Researcher: The target is a YbjN domain-containing protein from Eubacteriales, possibly a single domain of it: MAEVNMQKAKEVFDALVEMLDTRDWKYDKFEEDLVIKSGIKGEDLPIEFIIVVKPKNQVVQLLSRLPFQIPEDKRVDAAIAVCVANNGLVDGSFDYDIGDGDITFRLTCSYRESFLSADLFEYMILVSAGTIDDYNDKFFMIAKDMMSVQQFIEKENA

The starting minibinder is: MEYEFITINEDEEEEEEELLDEYADKLAEKLREKYGIEDVEEPIEEYKEDYREFIDELYEELEERR

The predicted pose of the binder on its target:
Amino acid sequence: MAEVNMQKAKEVFDALVEMLDTRDWKYDKFEEDLVIKSGIKGEDLPIEFIIVVKPKNQVVQLLSRLPFQIPEDKRVDAAIAVCVANNGLVDGSFDYDIGDGDITFRLTCSYRESFLSADLFEYMILVSAGTIDDYNDKFFMIAKDMMSVQQFIEKENA
Amino acid sequence: MEYEFITINEDEEEEEEELLDEYADKLAEKLREKYGIEDVEEPIEEYKEDYREFIDELYEELEERR
């Protein structure tokens, strides 16, 4: 069984923390878990996220759950919307749990045989925030029956 | 592009409600101006309840990690 390189994982985590401190970006640190947690004021909905270093997989992963659930009667429509949104993304993806209606954005970078720069950590956060900002209002509108999935598809194809 | 970063651990009940009101106002404005939706009062009140539930779940998750 291969040993997990905890020293490199800690170095990656410390570099993430250093980047956040250098930019004076606010966060909560959970060092035992190799997790940071923060929030960004989005254009119209909050963006709450974590970044976790996973030593076994040698990845850094950003996760952000949207602040609402898709109701049962919209879950198939939302599945279509998530599929359409993901098809347009360069990086990251929306994970969707049709069983409970949670939509979570996920973006993962590997540090296997490499090193993650401060610019790459910044990229992870800014691309995720921008992508979530682009879609969270539309997912909200689908959930509240304010936009049909057909209207959503039309806007994505425009 | 300049984002404002905020933390959950420093949120107090009063500050949390002020932030929620800010998000509600921004969302209502966007629905009216960008999407032409006039009747936003009920969806906005539902959003406020969804947000409160979401935040409660985040606090529970944070307590489990500590």
């Amino acid at each position: 069984m291969a040993e997990v390189n905890m020293q490199k994982a800690k170095e990656v985590f410390d570099a993430l923390v250093e980047m956040l401190d250098t930019r004076d970006w606010k966060y909560d640190k959970f060092e035992e878990d190799l997790v940071i947690k923060s929030g960004i004021k989005g254009e119209d909905l909050p963006i709450e996220f974590i970044i976790v270093v996973k030593p076994k997989n040698q990845v850094v992963q950003l996760l952000s759950r949207l602040p609402f659930q898709i109701p049962e009667d919209k879950r198939v429509d939302a599945a279509i919307a998530v599929c359409v949104a993901n098809n347009g993304l360069v990086d990251g993806s929306f994970d969707y749990d049709i069983g409970d209606g949670d939509i979570t954005f996920r973006l993962t970078c590997s540090y296997r045989e490499s090193f993650l720069s401060a610019d790459l950590f910044e990229y992870m956060i800014l691309v995720s925030a921008g992508t979530i900002d682009d879609y969270n209002d539309k997912f909200f509108m689908i959930a509240k029956d304010m936009m049909s999935v057909q209207q959503f598809i039309e806007k994505e194809n425009a | 592009m300049e984002y404002e970063f905020i933390t959950i651990n420093e949120d107090e009940e009063e500050e949390e409600e002020e932030l929620l009101d800010e998000y509600a106002d921004k969302l209502a404005e966007k629905l009216r101006e960008k999407y032409g939706i006039e009747d936003v009062e009920e969806p906005i009140e539902e959003y406020k309840e969804d947000y409160r539930e979401f935040i409660d779940e985040l606090y529970e998750e944070l307590e489990e990690r500590r």

Modeller: All structures here, and all verdicts on binding, are computed rather than measured.

Researcher: The first round is Leu27Tyr, in the binder's first helix, where leucine rests against the target's Asp44 and Phe140. Is the binder predicted to become less sticky?

Modeller: Yes, less sticky, so the starting design remains the incumbent. The model cannot place this variant reliably, so its contacts are unknown. A large, polar-tipped ring may not fit the leucine's space.

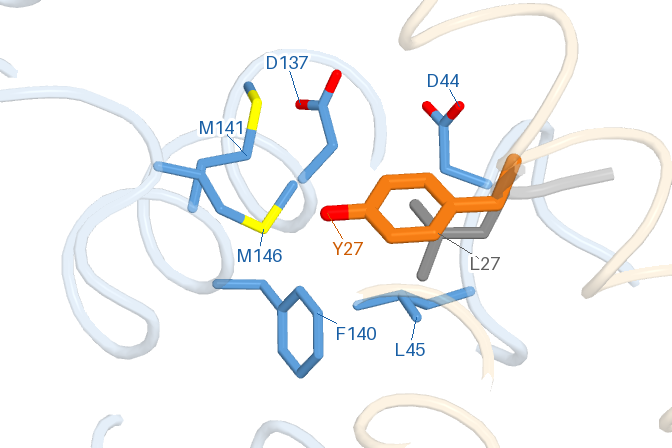
Leu27Tyr near target Asp44 and Phe140, with the old side chain gray, the new one orange and target residues blue. Dashes in these pictures mark polar contacts in a single prediction; the text follows the consensus of the predictions, so the two can differ.

Researcher: Next come Ile6Val, Glu10Arg and Tyr23Gln. The binder's Ile6 pairs backbones with target Gly39 and touches Lys41, its Glu10 has no steady partner, and its Tyr23 lies against target Lys41, Leu45 and Pro46. Better, worse or the same?

Modeller: Better, as predicted, and all three carry forward. Val6 keeps the same contacts, Arg10 also lacks a partner, and Gln23 retains only Pro46. Binder Leu27 now reaches target Leu45, perhaps using vacated room, but no single change can take the credit.

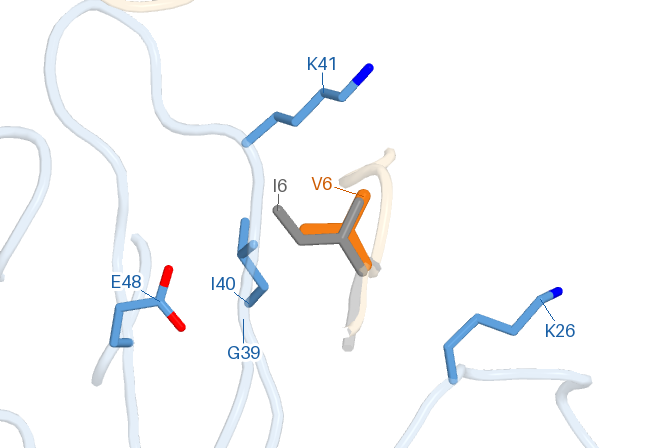
Ile6Val beside target Gly39 and Lys41.

Researcher: Phe54, in the binder's second helix, sits against target Glu48, Arg65 and Pro67. How would you classify Phe54Trp?

Modeller: As affinity-reducing in the prediction. Tryptophan meets the same residues, while binder Arg65 loses touch with target Asp33. The larger ring may nudge the helix out of place.

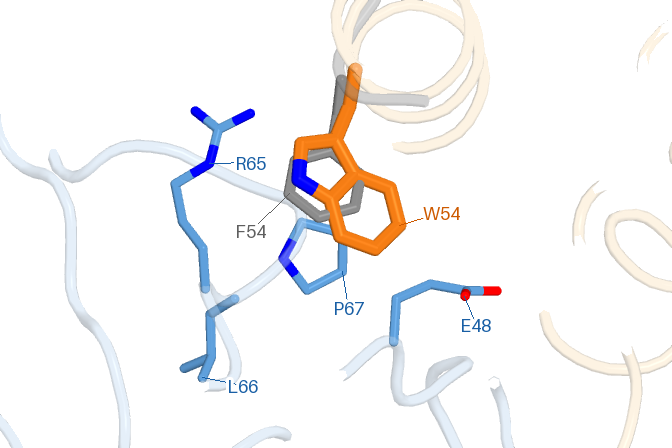
Phe54Trp against target Glu48, Arg65 and Pro67.

Researcher: Binder Tyr35, in the first helix, hydrogen-bonds to target Asp137 and touches Met141, Met147 and Lys155. Would Tyr35His hurt?

Modeller: No, likely no real effect, and the incumbent stays. Histidine keeps the hydrogen bond and the Met141 contact. A new salt bridge from binder Lys34 to Asp137 may offset the lost packing.

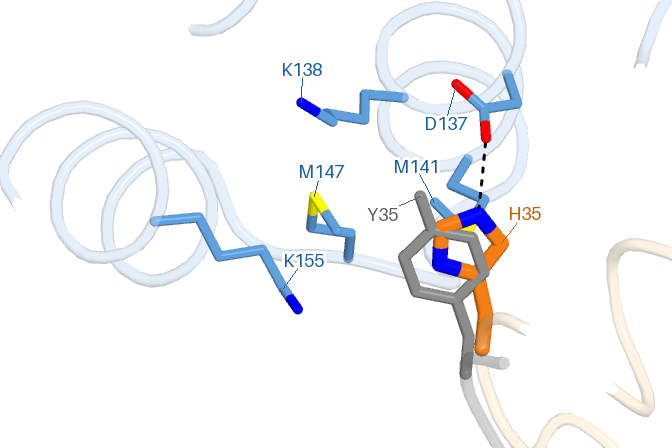
Tyr35His near target Asp137 and Met141.

Researcher: Now Ile37Leu with Leu62Phe. The binder's loop residue Ile37 touches target Met141 and Met146, and its second-helix Leu62 touches target Phe30 and Lys37. Does the pair hurt binding?

Modeller: Yes, it is predicted to, so neither is kept. Leu37 loses Met141, and Phe62 finds no new partners. That suggests the loop change, though this round cannot separate them.

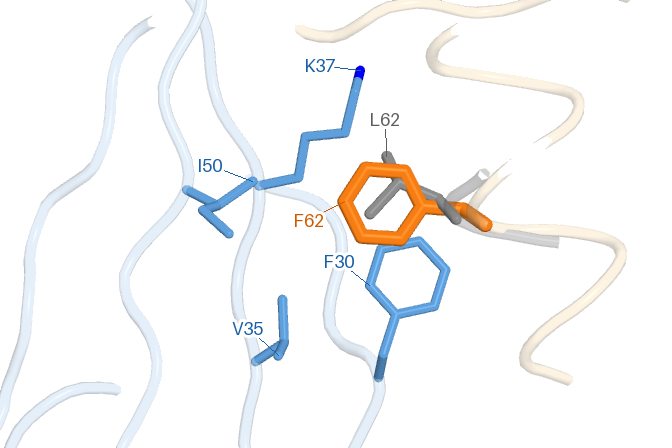
Leu62Phe beside target Phe30 and Lys37.

Researcher: Thr7, just past the binder's strand, lies along target Lys26, Tyr27 and Asp28. Does Thr7Gln make the binder less sticky?

Modeller: Yes, the model expects it to. Glutamine adds hydrogen bonds to Asp28 and the Tyr27 backbone, so its contacts do not explain the loss. Exposed hydrogen bonds compete with water and often gain little.

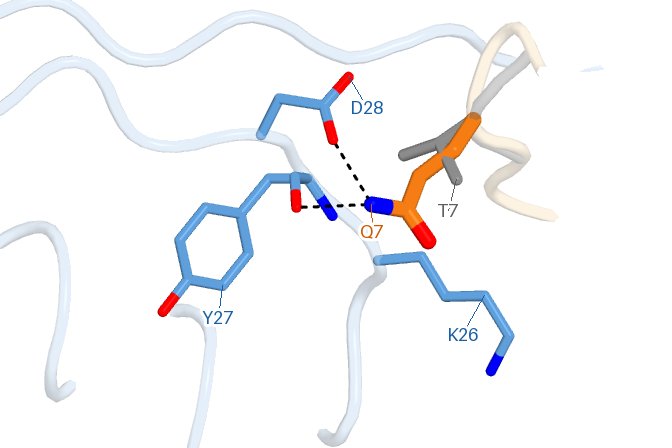
Thr7Gln alongside target Lys26, Tyr27 and Asp28.

Researcher: This round combines Lys30Thr with Leu62Phe. The binder's first-helix Lys30 forms salt bridges with target Asp44 and Asp137, and Leu62 still touches target Phe30 and Lys37. How does it compare with the incumbent?

Modeller: It is predicted to bind better and takes over. Thr30 hydrogen-bonds to Asp44, while binder Lys34 picks up Asp137. Phe62 now also reaches target Val35 and Ile50, plausibly covering that hydrophobic patch more fully. Either change, or both, could be responsible.

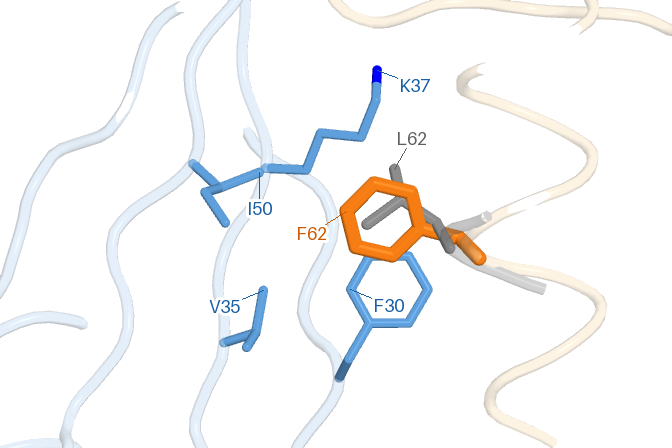
Leu62Phe among target Phe30, Val35, Lys37 and Ile50.

Researcher: Leu31, on the binder's first helix, meets target Met141 and Met146. Is Leu31Met affinity-enhancing, affinity-reducing or neutral?

Modeller: Affinity-reducing, by the computation. Methionine additionally reaches target Phe140, but binder Ile37 loses Met141. The longer, more flexible chain may disturb a snug cluster.

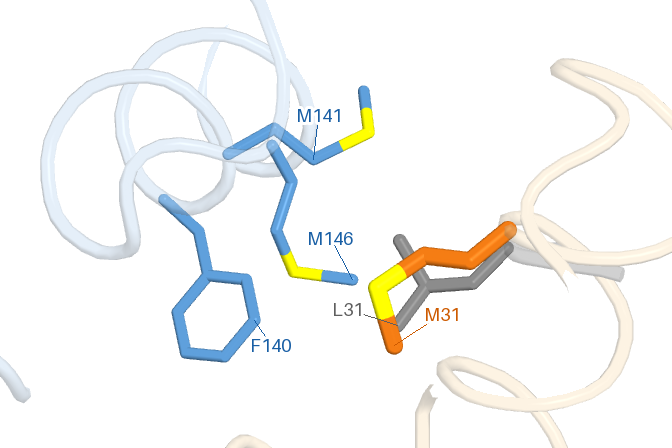
Leu31Met near target Phe140, Met141 and Met146.

Researcher: Next are Leu19Val, Asp50Glu and Glu61Asp, all in the binder's helices. Leu19 grazes target Lys41, Asp50 grazes target Lys144, and Glu61 has no steady partner. Would they hurt?

Modeller: No, little effect is predicted, and the incumbent stands. Glu50 forms a salt bridge with Lys144, while Val19 and Asp61 make no lasting contact. Binder Gln23 loses target Gly42, Asp44 and Leu45, so gains and losses may cancel.

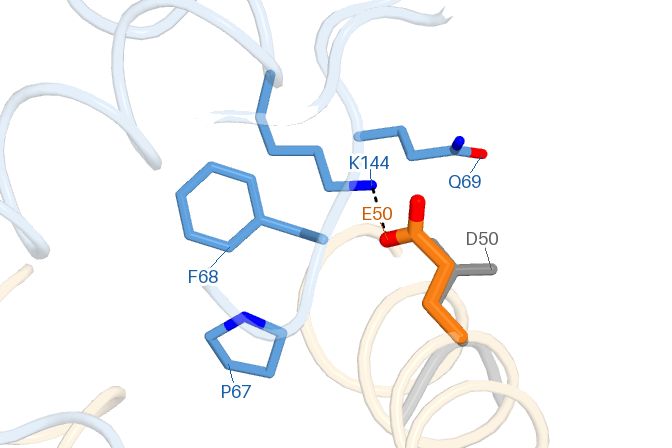
Asp50Glu near target Phe68 and Lys144.

Researcher: What about Glu4Arg, Leu19Phe and Thr30Val together? The binder's Glu4 holds target Lys41 through backbone pairing and a salt bridge, Leu19 brushes that lysine, and Thr30 hydrogen-bonds to target Asp44. Do they hurt binding?

Modeller: Yes, severely in the prediction, and no trustworthy bound structure emerges. Arginine would put a positive charge beside Lys41, and valine lacks the hydroxyl for Asp44. Both are plausible causes, and the bulkier Phe19 cannot be excluded.

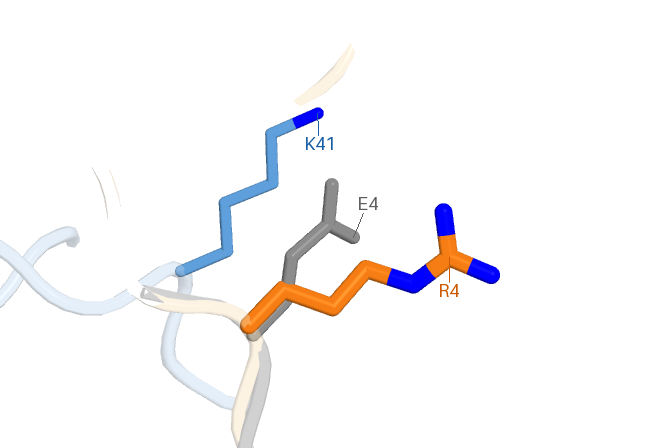
Glu4Arg beside target Lys41.

Researcher: Binder Tyr3, just before the strand, touches target Ile40, Leu126 and Ala129, and hydrogen-bonds to Asp133 and the Gly130 backbone. Is Tyr3Trp less sticky?

Modeller: No, it is predicted to be stickier and becomes the incumbent. Tryptophan lies against Ile40, Ala129 and Asp133 without those hydrogen bonds. Its broader ring may cover the surface better, though the contacts alone do not explain the gain.

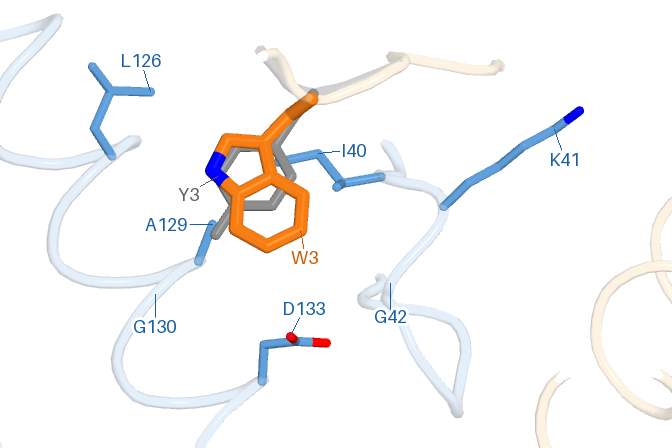
Tyr3Trp near target Ile40, Ala129 and Asp133.

Researcher: Now Thr7Gln and Phe54Trp together. Binder Thr7 lies along target Lys26 to Asp28, and Phe54 against target Glu48 and Arg65 to Pro67. Better, worse or the same?

Modeller: Far worse, the model says. Gln7 again hydrogen-bonds to Tyr27 and Asp28, and Trp54 bonds to the Leu66 backbone. But binder Tyr51, Tyr59 and Phe62 all lose contacts, suggesting a displaced second helix. Each change was also unfavorable alone.

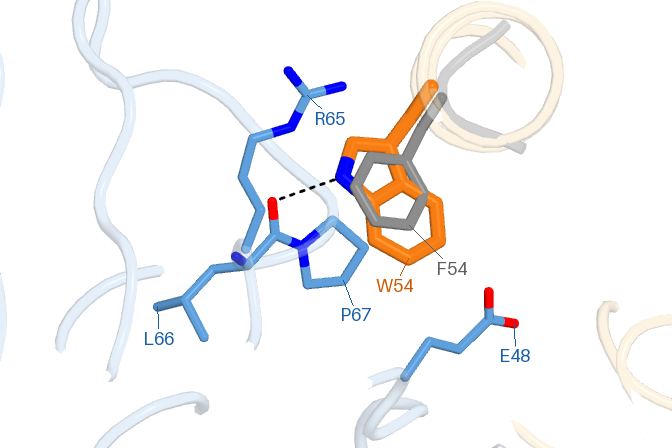
Phe54Trp beside target Glu48, Arg65, Leu66 and Pro67.

Researcher: Binder Asp50 still only grazes target Lys144. How would you classify Asp50Glu by itself?

Modeller: As affinity-enhancing in the prediction, so it is kept. Glutamate forms the salt bridge with Lys144 and leans on target Phe68, probably thanks to its extra methylene. Its companion changes may have masked this benefit earlier.

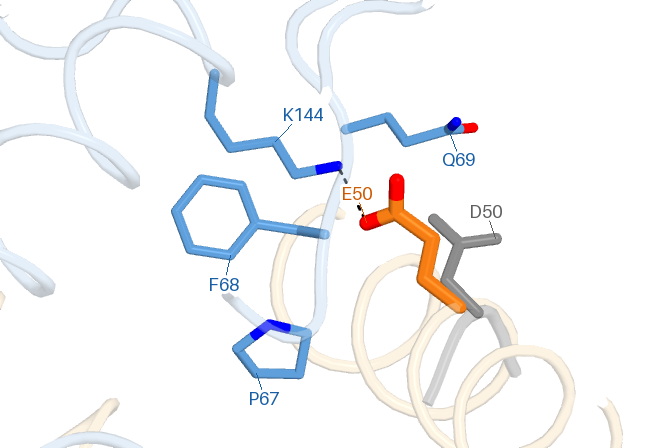
Asp50Glu with target Phe68 and Lys144.

Researcher: Phe5, in the binder's strand, nestles among target Trp25, Lys26, Ile40, Phe49 and Ile125. Would Phe5Pro hurt?

Modeller: Yes, it is predicted to hurt badly. Proline touches only Trp25, binder Glu4 loses its salt bridge, and binder Thr7 slips off target Tyr27 and Asp28. Proline likely both empties the hydrophobic pocket and distorts the strand.

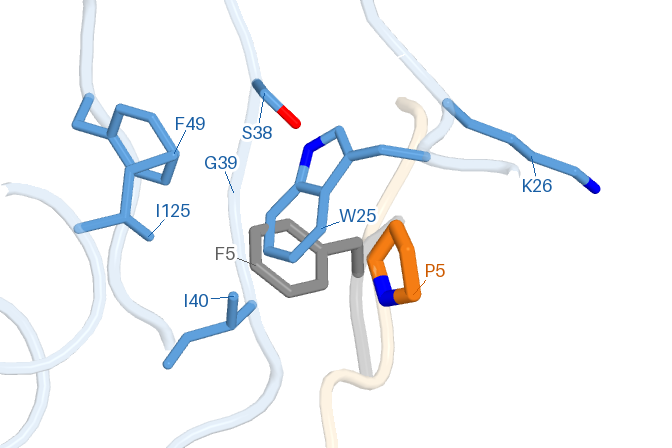
Phe5Pro among target Trp25, Ile40, Phe49 and Ile125.

Researcher: The binder's loop residue Ile8 makes only glancing contact with target Glu48. Does Ile8Phe hurt binding?

Modeller: Yes, modelled binding weakens. The ring does settle against Glu48, but a carboxylate is a poor partner for a hydrophobic group, and covering it may cost favorable hydration.

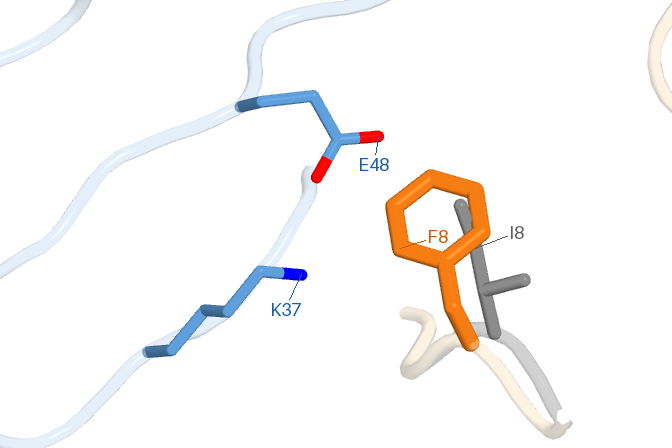
Ile8Phe near target Lys37 and Glu48.

Researcher: Binder Ile37 still touches target Met141 and Met146. With Ile37Leu alone, does the binder become less sticky?

Modeller: Yes, in the prediction. Leucine keeps both methionines here, yet the distant binder Glu4 loses its hold on target Lys41. The altered branching may shift how the binder sits, though the link is unclear. This change may also explain the earlier loss alongside Leu62Phe.

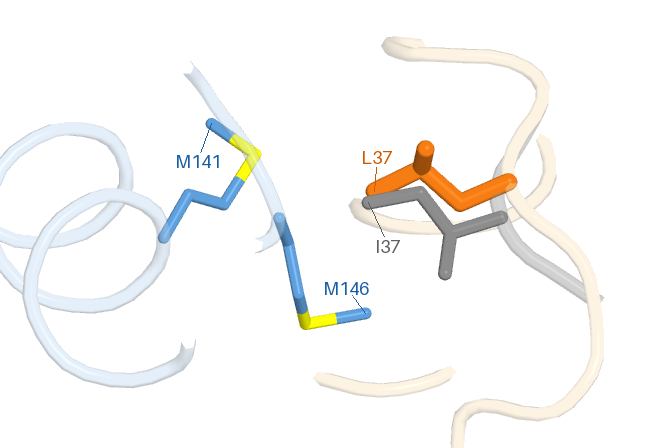
Ile37Leu against target Met141 and Met146.

Researcher: Leu58, in the binder's second helix, rests on target Lys37. Is Leu58Ile better, worse or the same?

Modeller: About the same computationally, so leucine stays. Isoleucine keeps Lys37 and adds target Glu48. Lying against flexible, charged side chains probably demands no exact shape.

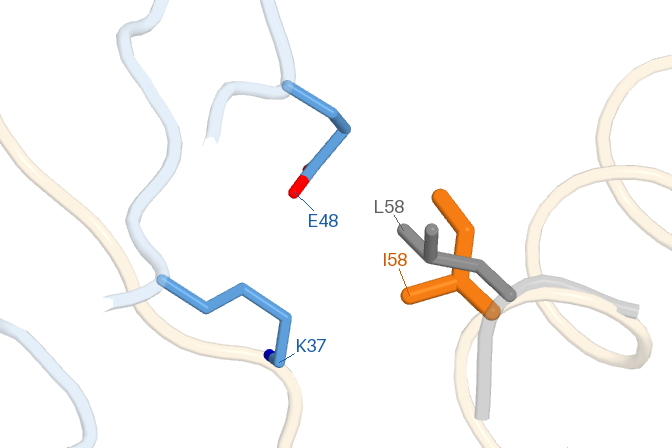
Leu58Ile near target Lys37 and Glu48.

Researcher: Binder Phe54 now touches target Glu48, Arg65 and Pro67. How do you classify Phe54Trp on this incumbent?

Modeller: As strongly affinity-reducing in the prediction. Tryptophan adds hydrogen bonds to the backbone of target Arg65 and Leu66, while binder Lys34 loses its salt bridge to target Asp137. Every variant with Trp54 fares worse, suggesting that the ring fits only at a cost elsewhere.

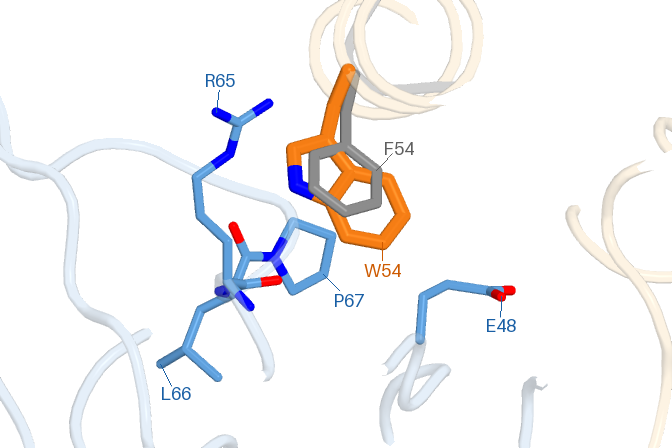
Phe54Trp near target Glu48, Arg65, Leu66 and Pro67.

Researcher: Which design is best overall?

Modeller: The one carrying Tyr3Trp, Ile6Val, Glu10Arg, Tyr23Gln, Lys30Thr, Asp50Glu and Leu62Phe. It is predicted to bind far better than the start, with a confidently modelled interface: MEWEFVTINRDEEEEEEELLDEQADKLAETLREKYGIEDVEEPIEEYKEEYREFIDELYEEFEERR

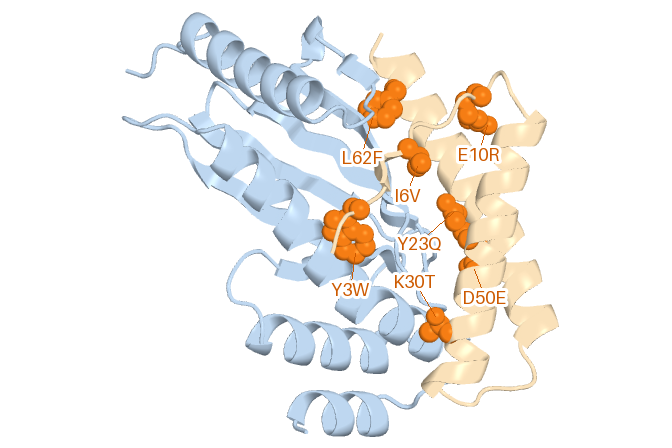
The final complex, with the target pale blue, the binder pale orange and side chains that differ from the start as orange spheres.

Researcher: What does this target want from a binder?

Modeller: The predictions favor a short strand paired with target Gly39 and Lys41. In the binder, that means tryptophan at 3, an acid at 4 facing Lys41, phenylalanine filling the pocket at 5, and compact, branched residues at 6 and 7.

Further along, they favor binder Leu27, Leu31 and Ile37 against the target's Phe140, Met141 and Met146 patch, with hydrogen-bond donors at 30 and 35 for target Asp44 and Asp137. The second helix does best with glutamate at 50 reaching target Lys144 and phenylalanine at 54. Phenylalanine at 62 suits the patch around target Phe30, though it is never tested alone.

They disfavor proline in the strand, larger rings at 27 and 54, an aromatic at 8, reshaped side chains at 31 and 37, and probably a positive charge at 4. Added contacts or hydrogen bonds do not by themselves improve predicted binding, especially when the rest of the interface gives way.